# Minibinder substitutions against an ArsR-family regulator

The target was an ArsR-family DNA-binding transcriptional regulator from Actinomycetota.

Target sequence: MVNDPYRALAHPIRRGIVERLAGGSTTVGEATRDFDVSKPAITKHLKVLEEAGVVTRVVDGRTHRLELEMTKLAEPGEWIAAQRTRWERLFDVVGDYLDERKESR

Starting binder: PSKVELLRMLDPTIDQIVGLQAQQKEGFADMLRQIDAVRAEEDAGADPDDQYRRQRAILARARARNAGIMQQIEPLHRRALAIERALQ

Structure prediction before any mutation:
Amino acid sequence: MVNDPYRALAHPIRRGIVERLAGGSTTVGEATRDFDVSKPAITKHLKVLEEAGVVTRVVDGRTHRLELEMTKLAEPGEWIAAQRTRWERLFDVVGDYLDERKESR
Amino acid sequence: PSKVELLRMLDPTIDQIVGLQAQQKEGFADMLRQIDAVRAEEDAGADPDDQYRRQRAILARARARNAGIMQQIEPLHRRALAIERALQ
């Protein structure tokens, strides 16, 4: 689920990064300083947030800044409808499989 | 309320949504296990029409359960968005 912000925010470190960005844009260094994990782990957490659209990276020369984008969540009805559609498609795939097996037997 | 306080109010709502989404995934996986268990009965000569009927019933129950979980997620999603808007 590429655009699932709740999944992206399930980890305490990612929520900590978001909390720091609540006051405004910061550098990557400022947003990610002093978490008790490795630098590769921080990079993975940032990637998850960026891929979900929760955080946007802006590059200005060598400086990378992060911005919080939680207001870009879909309208309440749109997100719910999209989730329902995705689940209905999964259930339909299973139904189609059962129908195909019935026809082959 | 401060932005930090609003984000801390959001934490339990996010946890509830993530927990419900995990239940949807587990329910779907459990449905697939049940459908496969019925399929495996063909090795013992089970009636194909009865297997199909039973598998369709399993699918229908899982679909209904998932729809019920979506109904629980909806108000939590609206609460999360209201908190998010207050952050802006």

All structures and binding outcomes here were computed, and none was tested by experiment.

## The aromatic surfaces and target D99

F28W/R56K/E74D on the binder left predicted binding level with the starting design, the first incumbent. W28, in helix 1, covered the same hydrophobic patch as the phenylalanine: target W87, L90, F91 and V94. In helix 2, K56 and D74 kept the salt bridges to target D99 and R84, although K56 lacked the arginine's hydrogen bond to the backbone of target G95. Each substitution preserved the side chain's character, which probably explains the tie.

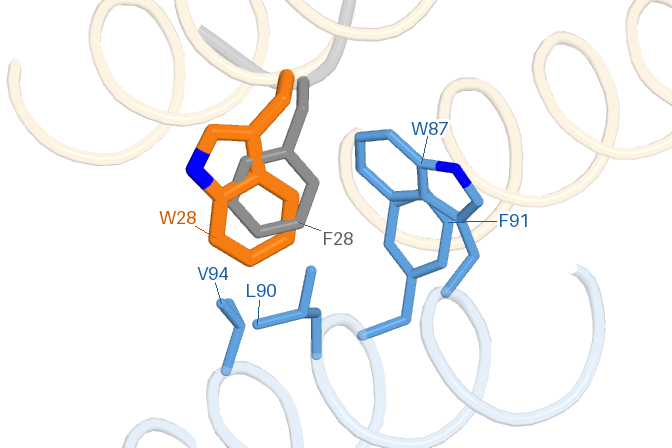
F28W beside target W87, L90, F91 and V94, with the old side chain in gray, the new one in orange and target residues in blue. Throughout, dashed lines are the polar contacts of just the one model drawn; the discussion ignores those that don't recur across predictions.

Carrying I17S/Q21L/Q71E, the modelled complex appeared as stable as the incumbent's. Binder S17 still touched target Y6, while L21 lost the glutamine's hydrogen bond to target D4 and found no steady partner. Position 71 only grazed target R84 before and after. A new hydrogen bond from binder Q24 to target W87 may have offset the loss.

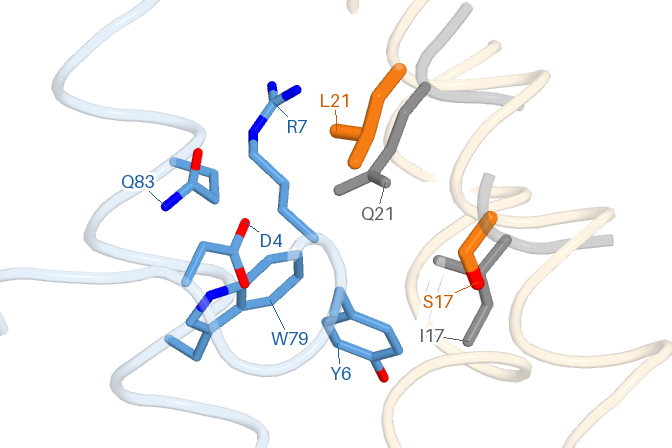
Q21L and I17S with target D4, Y6, R7, W79 and Q83.

For Y52H, the predicted call was no effect on binding. Histidine also offers a flat ring with a polar edge, and like tyrosine it lay against target L98 and K102 and hydrogen-bonded to D99. Nearby, binder D49 gained a salt bridge to target K102, while binder R39 came close to the like charge of target R101. The starting design stayed in place.

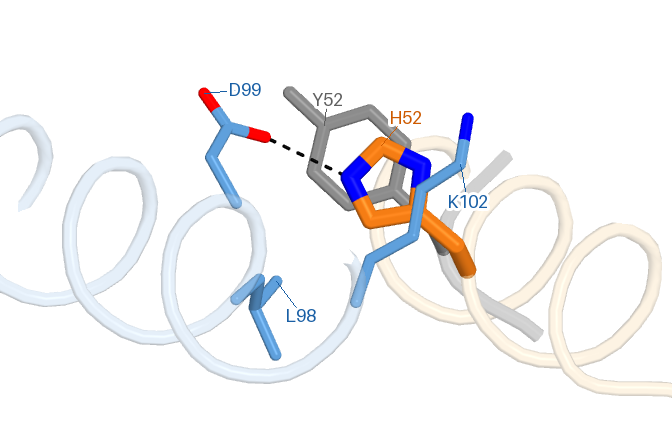
Y52H with target L98, D99 and K102.

## Helix 1 against the target's N-terminal region

The D11Y mutant showed better predicted binding and became the incumbent. The aspartate had formed a salt bridge with target R15. Tyrosine gave that up, but rested on both R15 and E19 and hydrogen-bonded to the R15 backbone and to E19. Binder I14, V18 and Q24 also picked up contacts with target Y6, R7 and W87, respectively. A ring covering the carbon stems of charged side chains was apparently worth more than the ion pair, especially as binder D15 already paired with target R15.

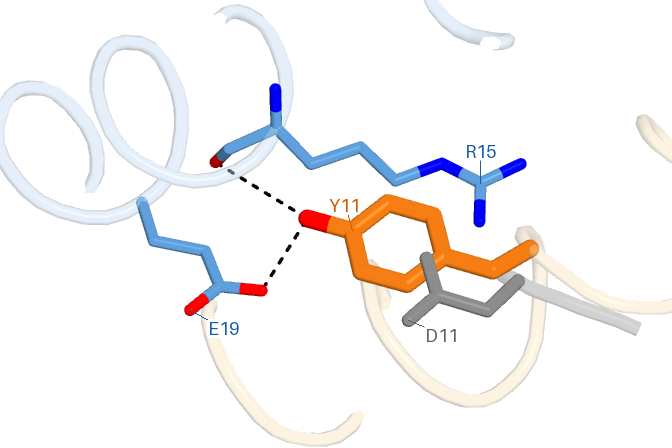
D11Y with target R15 and E19.

Predicted affinity for the V18E mutant went down, and it was not kept. The binder's valine had nestled against target Y6, R7 and A10. Glutamate lost Y6, made no salt bridge with R7 and brought its negative charge close to target D4. Repulsion and poorer nonpolar packing were the likely costs.

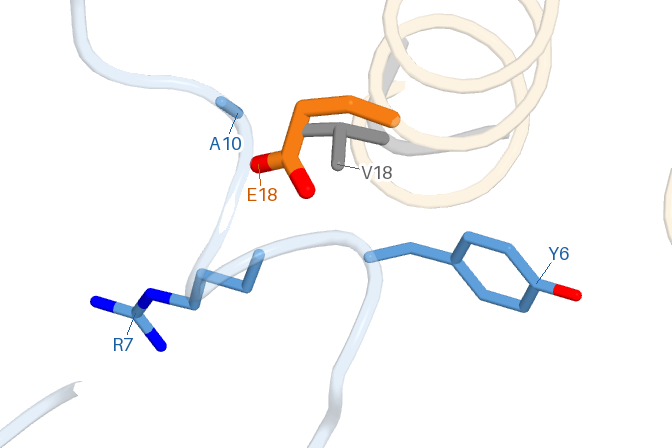
V18E with target Y6, R7 and A10.

## Along the target helix from W87 to K102

L59I on the binder left predicted binding flat against the incumbent. The helix 2 leucine had touched target F91 and V94, whereas isoleucine touched V94 and L98. Elsewhere, binder L32 reached target V94 and binder I35 left L98, among other shifts. Hydrophobic contact seemed to be redistributed without net gain.

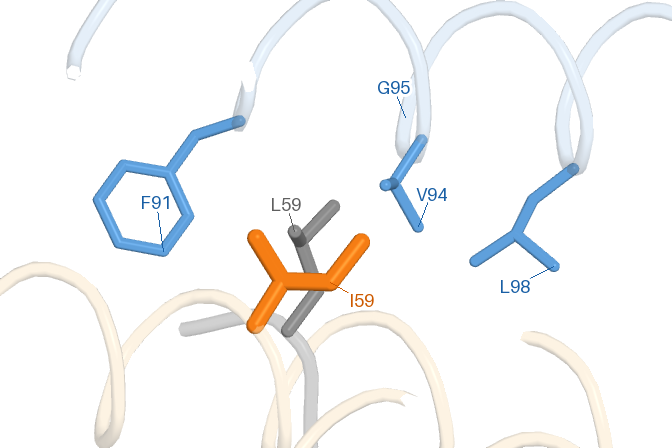
L59I with target F91, V94, G95 and L98.

Carrying Y52H, now on the D11Y background, the modelled complex appeared as stable as the incumbent's. Histidine again reproduced the tyrosine's contacts with target L98, D99 and K102. The salt bridge from binder D49 to target K102 reappeared, and binder R56 slipped off target L98. Y52 was retained.

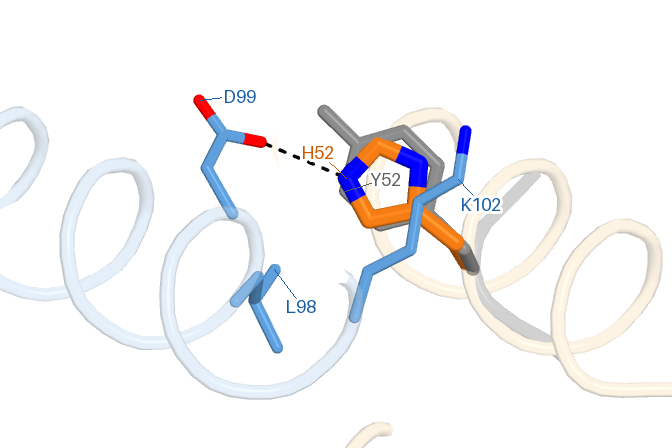
Y52H with target L98, D99 and K102.

For A22D/K25I/P75E, the predicted call was enhanced binding, and this mutant became the incumbent. Binder A22 had lacked a steady contact, and K25 had held its positive charge near target R7. Now D22 formed a salt bridge with R7, while I25 kept the contact with target W87 without the repulsion. Position 75 had no lasting target contact as either residue, though removing a proline could favor helix 2. Better charge matching around R7 was a plausible cause, but no substitution was tested alone.

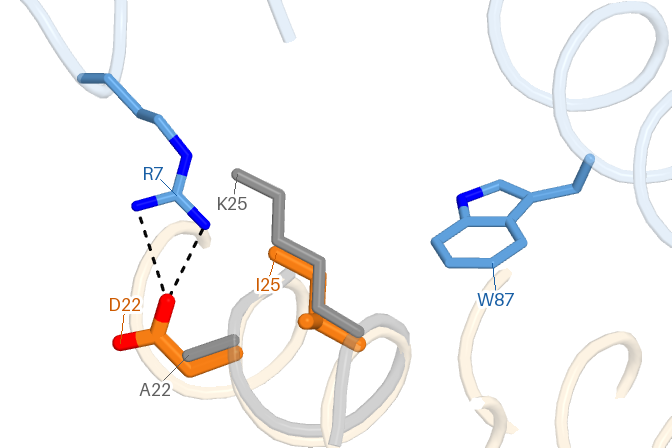
K25I and A22D with target R7 and W87.

The N66A mutant showed unchanged predicted binding. The binder's asparagine had leaned on target W87 and F91, and the shorter alanine reached only F91. Its contact with W87 seemed dispensable, perhaps because helix 1 also covered that ring.

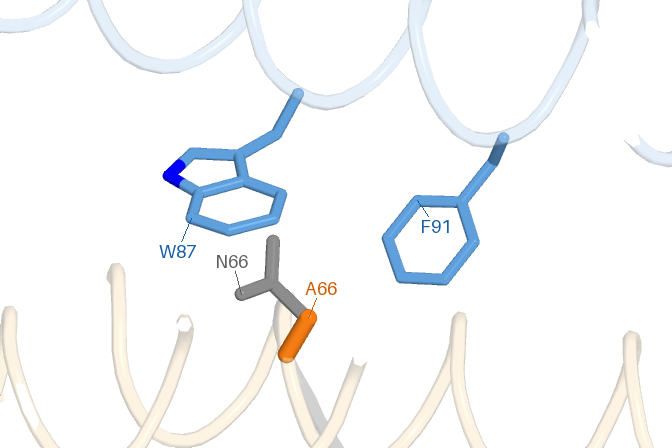
N66A with target W87 and F91.

## The R15, L98 and P76 surfaces of the target

Predicted affinity for the Y11W mutant stayed the same. Tryptophan kept the packing on target R15 and E19 and the hydrogen bond to E19, added a backbone hydrogen bond with R15, and extended to target L9 and V18. Binder I14 and H77, however, lost touch with target A10 and P76. Either ring appeared to suit the site, and Y11 remained.

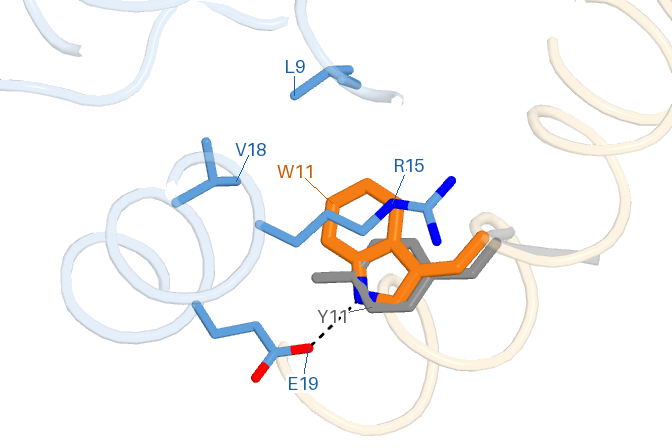
Y11W with target L9, R15, V18 and E19.

Q55V on the binder gave predicted binding level with the incumbent. Glutamine and valine both rested on target L98, so the amide was probably contributing little.

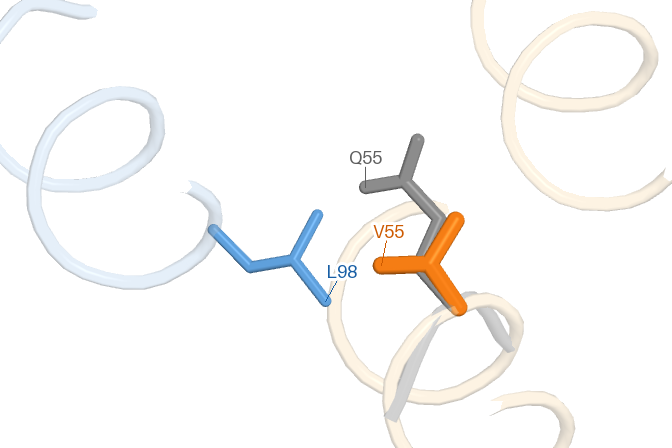
Q55V with target L98.

Carrying L81F, the modelled complex appeared as stable as the incumbent's. Late in helix 2, the leucine had contacted target L73 and P76. Phenylalanine kept P76 and exchanged L73 for A74, apparently an even trade.

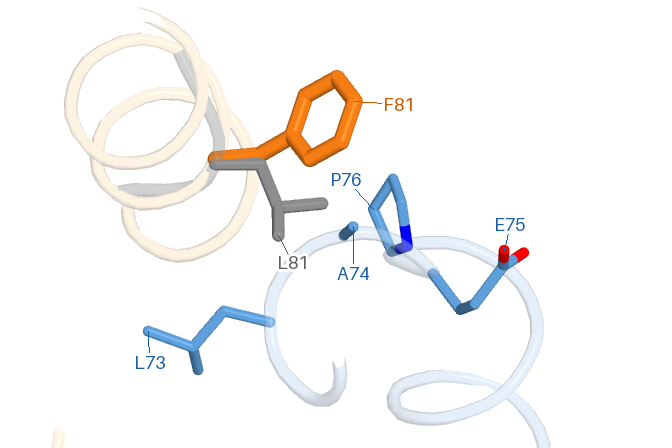
L81F with target L73, A74, E75 and P76.

## Around target Y6, W87 and L98

For V18Y/Q21F/F28R, the predicted call was greatly reduced binding. Binder Y18 kept target Y6 and R7, reached A10, and hydrogen-bonded to D4 and the R7 backbone. F21 traded the glutamine's bond to target D4 for contact with W79. R28 retained target W87 and L90 but lost F91 and V94.

The binder also lost its D22 salt bridge to target R7 and its I25 contact with target W87. Placing a charge on the hydrophobic patch was a likely cause, given that tryptophan had been tolerated at 28. Crowding by the new rings could also have contributed, and the effects could not be separated.

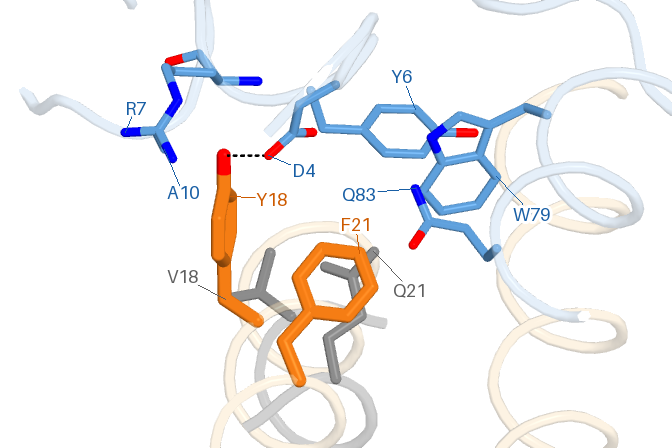
V18Y and Q21F with target D4, Y6, R7, A10, W79 and Q83.

The I17F/A62Q/A80Y mutant showed far poorer predicted binding. All three binder side chains grew: F17 stayed on target Y6, Q62 made fuller contact with F91, and Y80 touched L73 as well as Y6. Meanwhile binder I73 and H77 lost target W79, and binder L81 lost target L73. The added rings may have crowded Y6 and displaced helix 2, although no single substitution could be blamed.

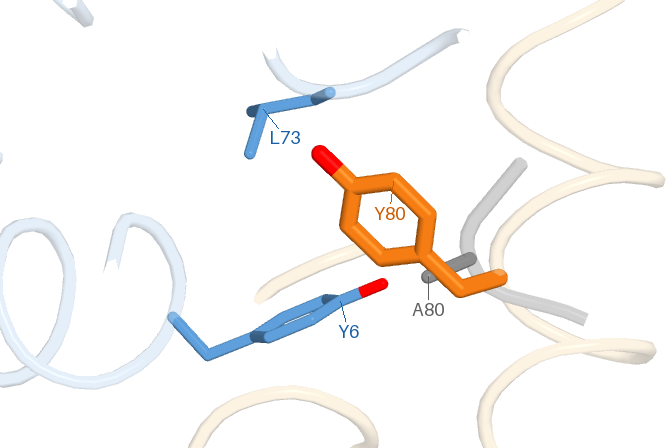
A80Y with target Y6 and L73.

Predicted affinity for the I25L mutant stayed the same. Leucine lay on target W87 as isoleucine had, likewise placing no charge near target R7. Binder H77 lost contact with target P76 at no evident cost.

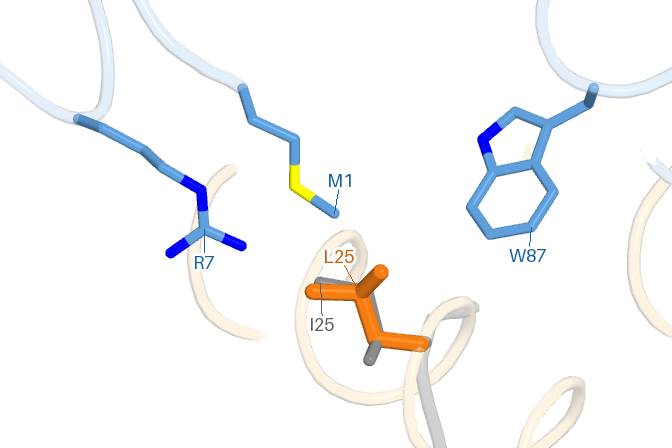
I25L with target M1, R7 and W87.

Q55M on the binder left predicted binding flat against the incumbent. Methionine touched target L98, as glutamine and valine had, while binder I35 and R39 lost their packing on target L98 and R101. Position 55 seemed indifferent among these side chains.

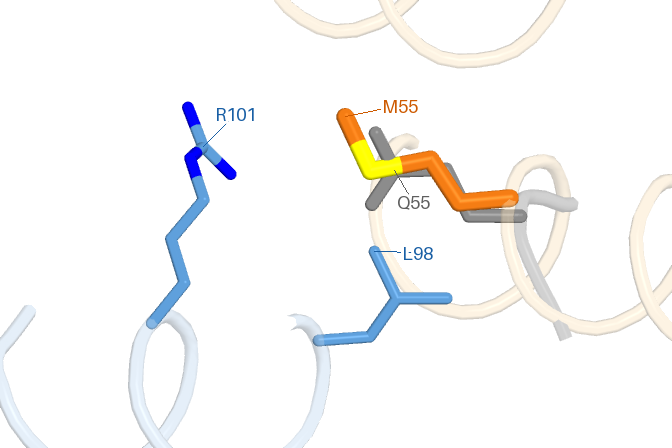
Q55M with target L98 and R101.

## The whole interface

The best design carried D11Y/A22D/K25I/P75E. Its predicted binding was far better than the starting design's, and its interface was modelled with confidence.

Final binder: PSKVELLRMLYPTIDQIVGLQDQQIEGFADMLRQIDAVRAEEDAGADPDDQYRRQRAILARARARNAGIMQQIEELHRRALAIERALQ

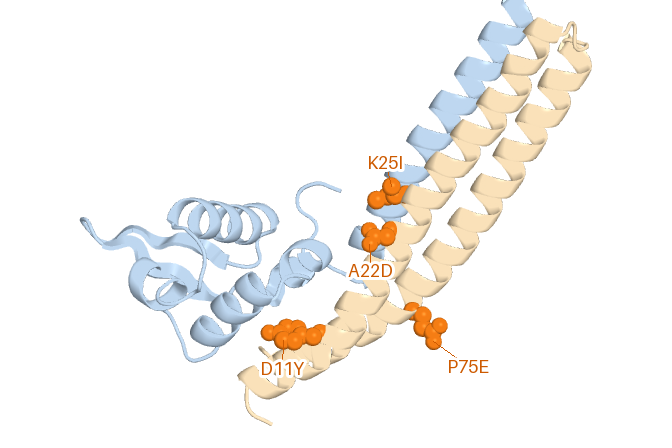
The final complex, with the target in pale blue, the binder in pale orange and side chains that differ from the start as orange spheres.

The predictions favored an aromatic residue, Y or W, at binder position 11 over target R15 and E19. Near target R7 they favored an acid at 22 together with an aliphatic residue, I or L, at 25 on target W87.

The hydrophobic center lay on target W87, L90, F91 and V94. It was covered by an aromatic at binder 28, F or W, supported by M31 and by L or I at 59. Target Y6 was enclosed by binder I14, I17, V18, H77 and A80. Salt bridges flanked these surfaces, from binder R8, D15, E42, R56, R63 and E74 to target E19, R15, R101/R105, D99, E88/D92 and R84, respectively, though most were never varied. Binder positions 52, 55, 66 and 81 accepted the alternatives tried without predicted gain.

The predictions argued against an acid at binder 18, close to target D4. They also disfavored the combinations that put arginine at 28 or bulky rings around target Y6, though those warnings rested on mutants with several substitutions each.